The site on this target, PTS sugar transporter subunit IIB from an Anaerolineae bacterium, offers a binder no charged side chain to pair with. It is built from small residues, exposed backbone, a few hydroxyls and nonpolar patches, so a partner has to work through shape and hydrogen bonds.

Target sequence: MAKKKIWVACGSAVASSTMATHTLKKMCEERGLDVEIEVVAYRDIGGKPTRPDLLISLAPGIDTSTYNNLKGIPVIMGLAFITGINKDHVMNEVEKVLKNGNEV

The starting design, a minibinder of 81 residues: SERDEIREKIIKALIKAGIIMYEEEGVDDVEEIMDEMREILMLIAEEFGLSEEDEVEILKEAEKAFKKYIEKKKKKKKKKS

This is the structural model for those sequences.
Amino acid sequence: MAKKKIWVACGSAVASSTMATHTLKKMCEERGLDVEIEVVAYRDIGGKPTRPDLLISLAPGIDTSTYNNLKGIPVIMGLAFITGINKDHVMNEVEKVLKNGNEV
Amino acid sequence: SERDEIREKIIKALIKAGIIMYEEEGVDDVEEIMDEMREILMLIAEEFGLSEEDEVEILKEAEKAFKKYIEKKKKKKKKKS
Repeated sequence: MAKKKIWVACGSAVASSTMATHTLKKMCEERGLDVEIEVVAYRDIGGKPTRPDLLISLAPGIDTSTYNNLKGIPVIMGLAFITGINKDHVMNEVEKVLKNGNEV
Repeated sequence: SERDEIREKIIKALIKAGIIMYEEEGVDDVEEIMDEMREILMLIAEEFGLSEEDEVEILKEAEKAFKKYIEKKKKKKKKKS
């Protein structure tokens, strides 16, 4: 199984990306998901020469559909990994997305 | 209530963010930490549709708890030295 790449997109709240990444990494390890997690600023997304398998967005008001290099990339809202609210449900969605990408 | 549980989880998340900045990132400026808490709360408030009243009260509680944590840590440091 190829290692999956997750981008965690952050705006200005640096501690929020740290918290989200920490929880996401731990929950991926608990489920046996082999992932590489990169924190990316929204302003930098369009200039990246690569694409992730999944984008975790921490800013619910920012529209990521405008980035051409994210076309077809699933986006999951990740504030659950900061608050703990519904984190298992959101992690189920992450797992589904990463496993569906394997089949393609 | 479910609303009270959500409120408490948000408060705990803000305190945890402040502790991470203090302990892991080495930020010693309380005002800088409070600015980060405000920014995180703004993101959460947008997702949950929190009222301005709720935001003020949540931030006030998180600030109080975080400052109590910092005072306790400084007291231990002074006692060791």

All structures here are models, and whether a change helps or hurts binding is a computed prediction that no experiment has checked.

The binder presents two helices. The first lies against target Met19, Ile82 and Ile85. The second runs from the target's Ser12 to Ser16 segment, where a loop enters a helix, past Ala59 and Pro60 to Leu79, Thr83 and Ile85.

The first mutant, E36D, shortens a glutamate on the binder's second helix that rests on target Ala13 and Ala15 and hydrogen-bonds to the backbone of Val14 and Ala15. It ranks level with the starting design, which remains the running best. Aspartate only grazes Ala13 and Val14, while binder Ile40 picks up Ala13. The backbone bonds seem dispensable, at least while the charge is kept.

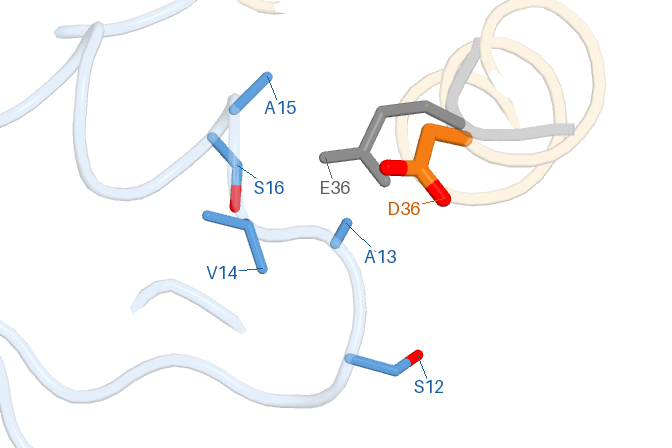
E36D beside target Ser12 to Ser16, with the old side chain in gray, the new one in orange and the target's residues in blue. Here and below, any dashes link polar atoms that lie close in one sampled model; some don't hold up in repeat predictions, and the text doesn't count them.

E36R puts a long, positive side chain in place of the same glutamate and its backbone bonds. This mutant ranks lower. The arginine cannot be placed with confidence, so any explanation is tentative, but the exposed amide groups at the start of a helix generally suit an acid better than a cation.

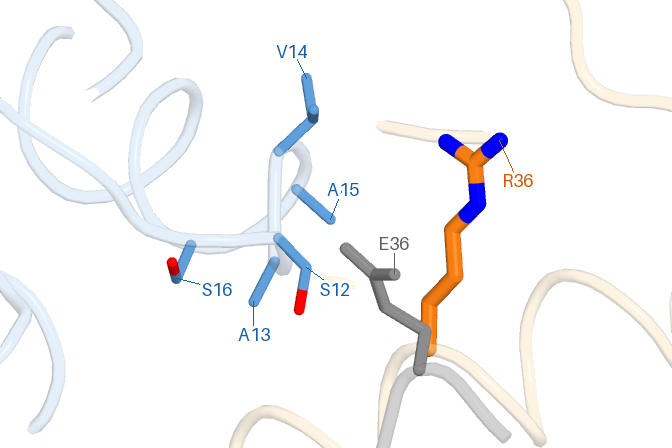
E36R with target Ser12, Ala13, Val14, Ala15 and Ser16.

Farther along the second helix, E46N replaces a glutamate that touches target Pro60 and bonds to the backbone of Gly61. The replacement is predicted to be tolerated, with no gain. Asparagine makes no lasting contact with the target, which suggests that the original bond adds little.

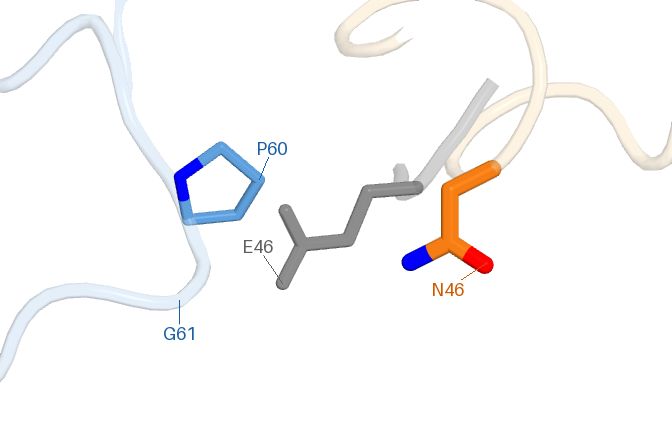
E46N near target Pro60 and Gly61.

L43N exchanges a leucine lying against target Ala59 and Leu79 for a small amide. Predicted binding is stronger, and the mutant becomes the running best. Asn43 sits against Ala59 and Pro60. Elsewhere, binder Ile10 reaches target Ile85, Glu25 reaches Val14 and Ile40 reaches Ala13, while Glu36 lets go of Ala15. A compact polar residue may fit this loop better and let both helices settle differently.

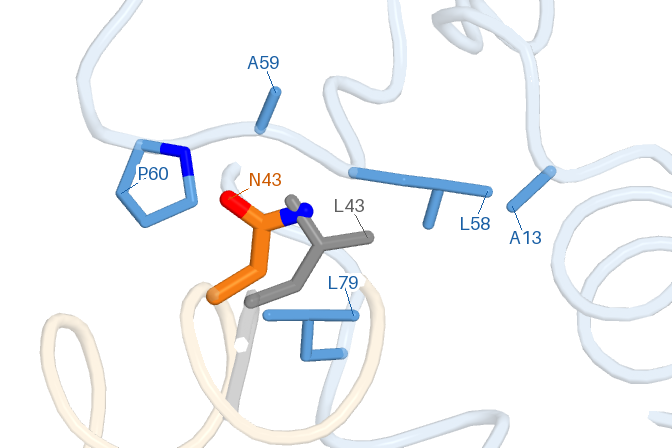
L43N among target Ala13, Leu58, Ala59, Pro60 and Leu79.

N43R then lengthens that asparagine, the neighbour of target Ala59 and Pro60, and gives it a charge. The mutant scores below the running best. Arginine touches the same residues, but binder Glu39 loses its hydrogen bond to target Ser12, Ile40 leaves Ala13 and Ile44 leaves Leu79. The longer side chain probably disturbs the seating of the helix.

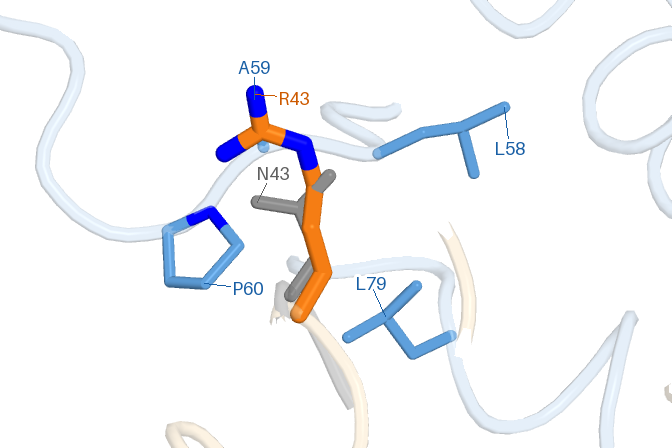
N43R with target Leu58, Ala59, Pro60 and Leu79.

In I44S, a binder isoleucine covering target Leu79 and Thr83 becomes serine. Predicted affinity is lower. Serine scarcely reaches either residue, and binder Ile40 loses Ala13 and Ser16. Glu36 gains bonds to the backbone of target Ala15 and Ser16, but these apparently cannot make up for the missing nonpolar bulk.

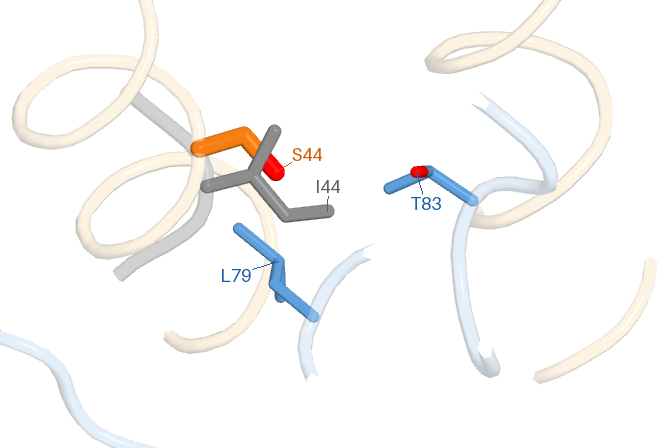
I44S opposite target Leu79 and Thr83.

The next mutant combines I40L and E47Y on the second helix, where Ile40 touches target Ala13 and Ser16, and Glu47 lies on Leu79. It ranks higher, and both replacements join L43N in the running best. Leu40 keeps only Ser16, whereas Tyr47 spans Leu79 and Met77 of the target's strand. Binder Glu25 gains Ala15, and Ile44 loses Leu79. An aromatic ring plausibly suits this hydrophobic patch better than a carboxylate, although the credit cannot be divided between the two replacements.

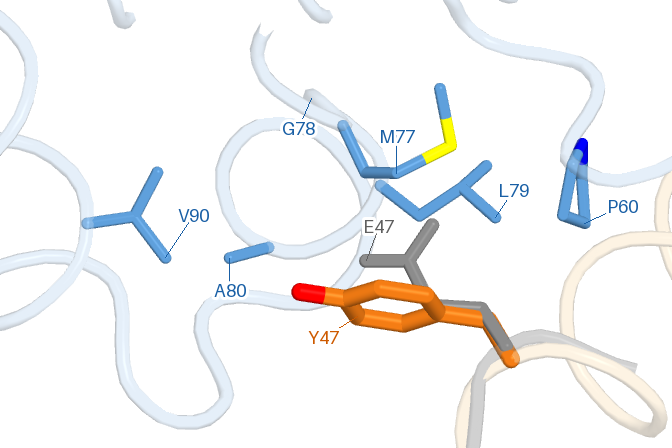
E47Y with target Pro60, Met77, Gly78, Leu79, Ala80 and Val90.

E36D returns in this background, where the glutamate hydrogen-bonds to target Ser12 and to the backbone of Ala13. The ranking is essentially unchanged. Aspartate stays against Ala13 without those bonds, and binder Glu25 slips off Ala15. The exact reach of the acid appears to matter little.

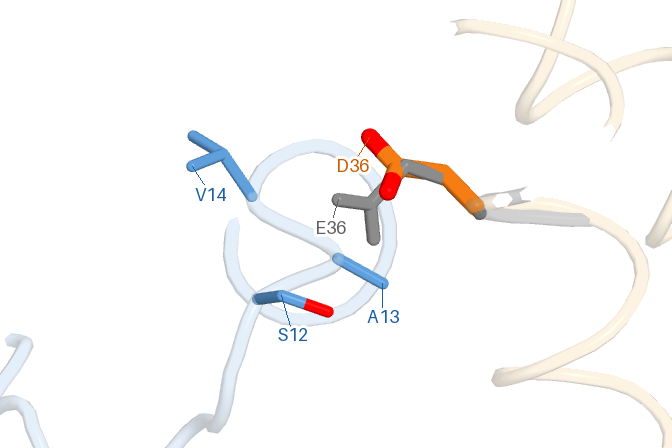
E36D next to target Ser12, Ala13 and Val14.

One helical turn away, E39Q neutralizes another binder glutamate that bonds to target Ser12. Predicted affinity stays about the same. Glutamine merely brushes the serine, so neither the bond nor the charge looks essential, perhaps because water serves these groups nearly as well.

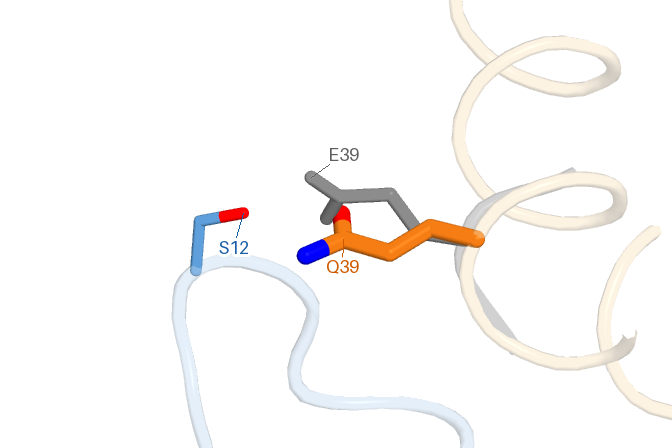
E39Q and target Ser12.

On the first helix, E24R reverses the charge of a residue that hardly reaches target Thr18. This mutant scores alongside the running best. Arginine finds no stable partner, and binder Glu25 loses Ala15. Position 24 probably lies too far toward the rim for its charge to count.

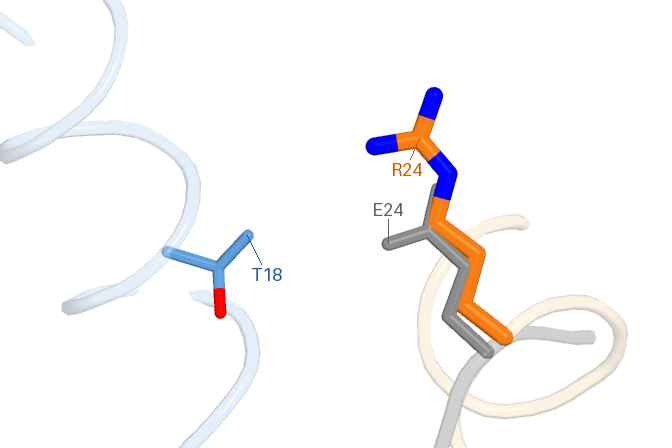
E24R near target Thr18.

A13R and Y47Q come together, replacing the binder alanine against target Ile82 and the tyrosine over Met77 and Leu79. The pair is predicted to be severely damaging. Arg13 contacts Met19 and Thr83 and bonds to the backbone of Ile82. Gln47 keeps Leu79 but gives up Met77, and binder Ile44 regains Leu79. Forcing a large charged group into an alanine's space could be responsible, as could losing the ring, or both.

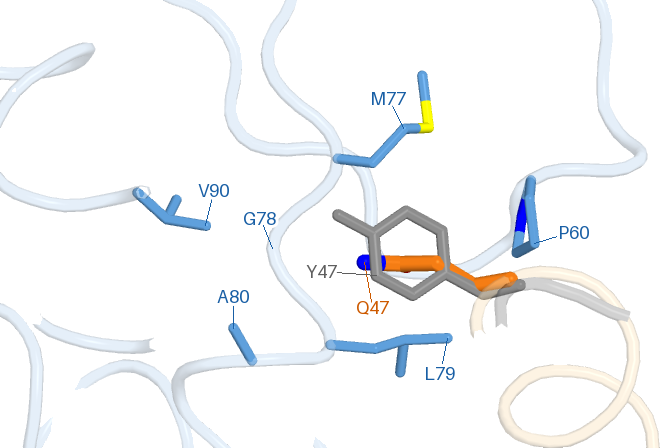
Y47Q with target Pro60, Met77, Gly78, Leu79, Ala80 and Val90.

F48Y adds a hydroxyl to the binder phenylalanine that lies against target Thr83 and Ile85. The replacement is predicted to be advantageous and is carried into the running best. Tyrosine preserves the ring's contacts and adds hydrogen bonds to Thr83 and the backbone of Ile85. The gain likely comes from satisfying nearby polar groups without sacrificing any packing.

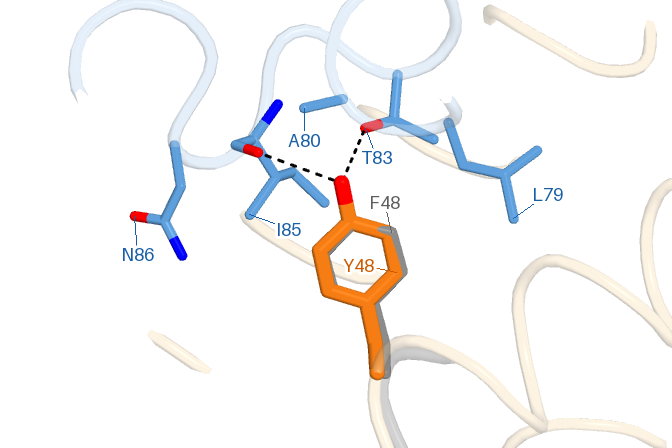
F48Y among target Leu79, Ala80, Thr83, Ile85 and Asn86.

I20F places a ring on the first helix, where isoleucine meets target Ala15 and Met19. Predicted binding is much weaker. Phenylalanine keeps both and adds Thr18, while binder Ala17 gains Met19 and Leu40 gains Ile82. However, binder Glu25 loses Val14 and its bond to the Ala15 backbone, and Glu36 loses its bond to Ser12. The ring may be too bulky, shifting the binder away from that segment.

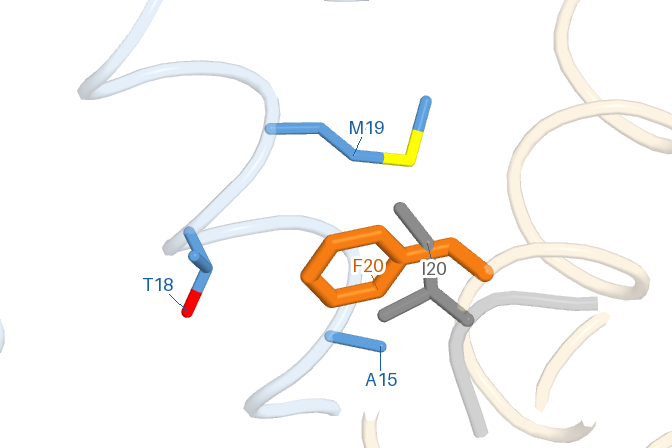
I20F against target Ala15, Thr18 and Met19.

A17L enlarges a nearby binder alanine that only skims target Ala15 and Met19. It ranks about even with the running best and is not kept. Leucine makes fuller contact with Ala15, Ser16 and Met19, and binder Leu40 reaches Ile82, but Met21 loses Ala15. There seems to be room here, with the gains perhaps offset by that loss.

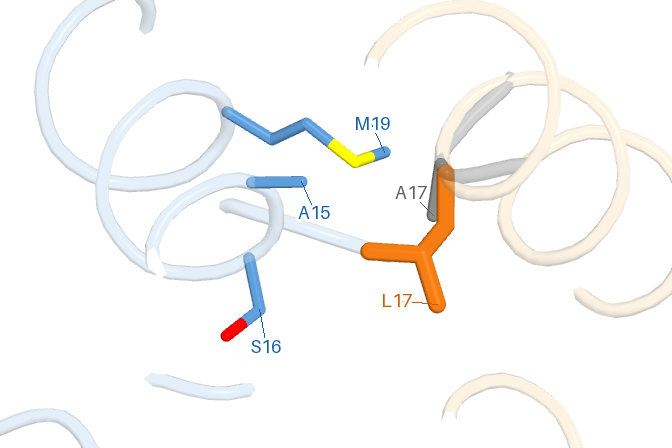
A17L with target Ala15, Ser16 and Met19.

E36D is now tried with Tyr48 present, again shortening a glutamate bonded to target Ser12 and the Ala13 backbone. Predicted binding does not shift appreciably. Aspartate is left just within reach of those residues, further evidence that these bonds are optional.

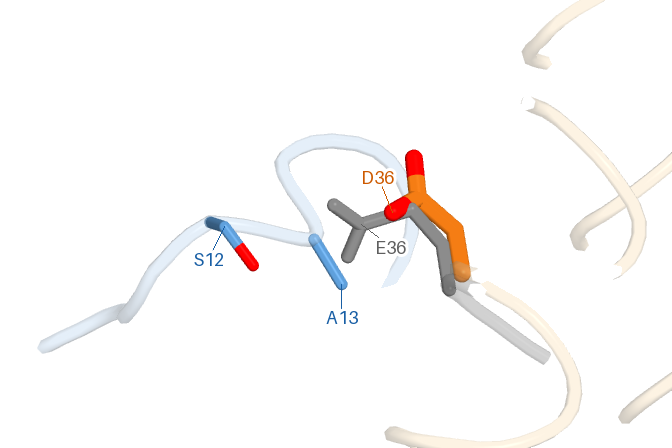
E36D beside target Ser12 and Ala13.

I6Y and L40F put an aromatic residue on each helix, replacing an isoleucine on target Ile85 and a leucine on Ser16. The mutant scores far below the running best. Tyr6 still touches Ile85, and Phe40 touches Ala15 as well as Ser16. These contacts do not explain the drop. Crowding is possible, but neither ring can be singled out.

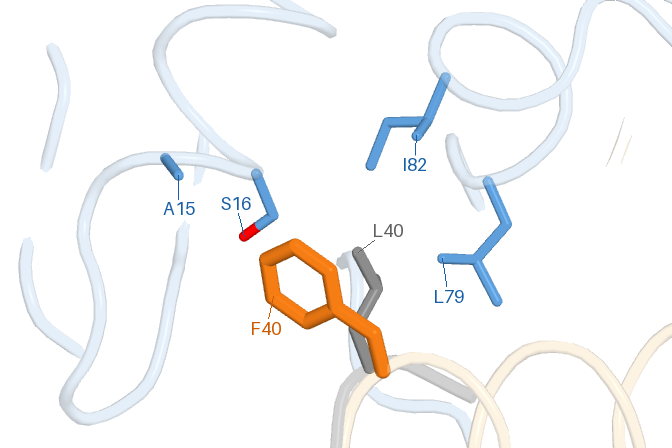
L40F with target Ala15, Ser16, Leu79 and Ile82.

The best design overall carries I40L, L43N, E47Y and F48Y, all on the second helix. It ranks far higher than the starting design, and its interface is predicted with confidence.

Final sequence: SERDEIREKIIKALIKAGIIMYEEEGVDDVEEIMDEMRELLMNIAEYYGLSEEDEVEILKEAEKAFKKYIEKKKKKKKKKS

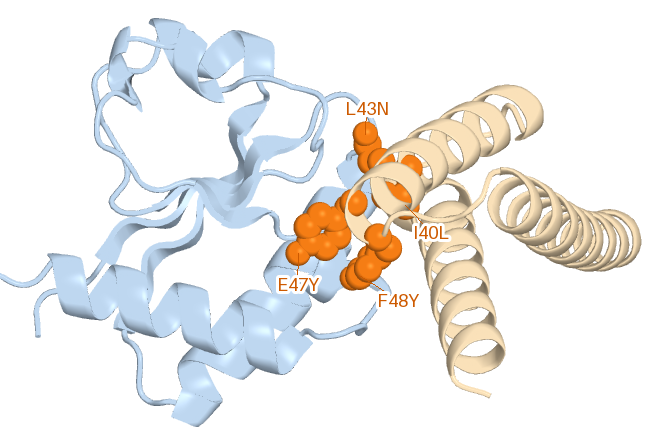
The final complex, with the target in pale blue, the binder in pale orange and the side chains that differ from the start as orange spheres.

For this target, the predictions favor close coverage of the surface from Met77 to Ile85. On the binder, that means a nonpolar side chain such as isoleucine at 44 against target Thr83, and tyrosine at 48, whose ring packs while its hydroxyl bonds. Tyrosine at 47 over target Met77 and Leu79 and leucine at 40 against Ser16 are favored as a pair. Beside target Ala59 and Pro60, position 43 does better with a compact amide than with leucine or arginine.

On the binder's first helix, the predictions favor keeping isoleucine at 20 against target Ala15 and Met19. The best design also retains Ile6, Lys9 and Ile10 around target Ile85, and Ala13 against Ile82, though none was tested alone. Either acid serves at binder position 36, and the replacements tried at 17, 24, 39 and 46 make little difference. The changes to avoid are arginine at 36 or 43, serine at 44, phenylalanine at 20, and the combinations A13R with Y47Q and I6Y with L40F. In these models, extra contact from a larger side chain is no guarantee of a better fit.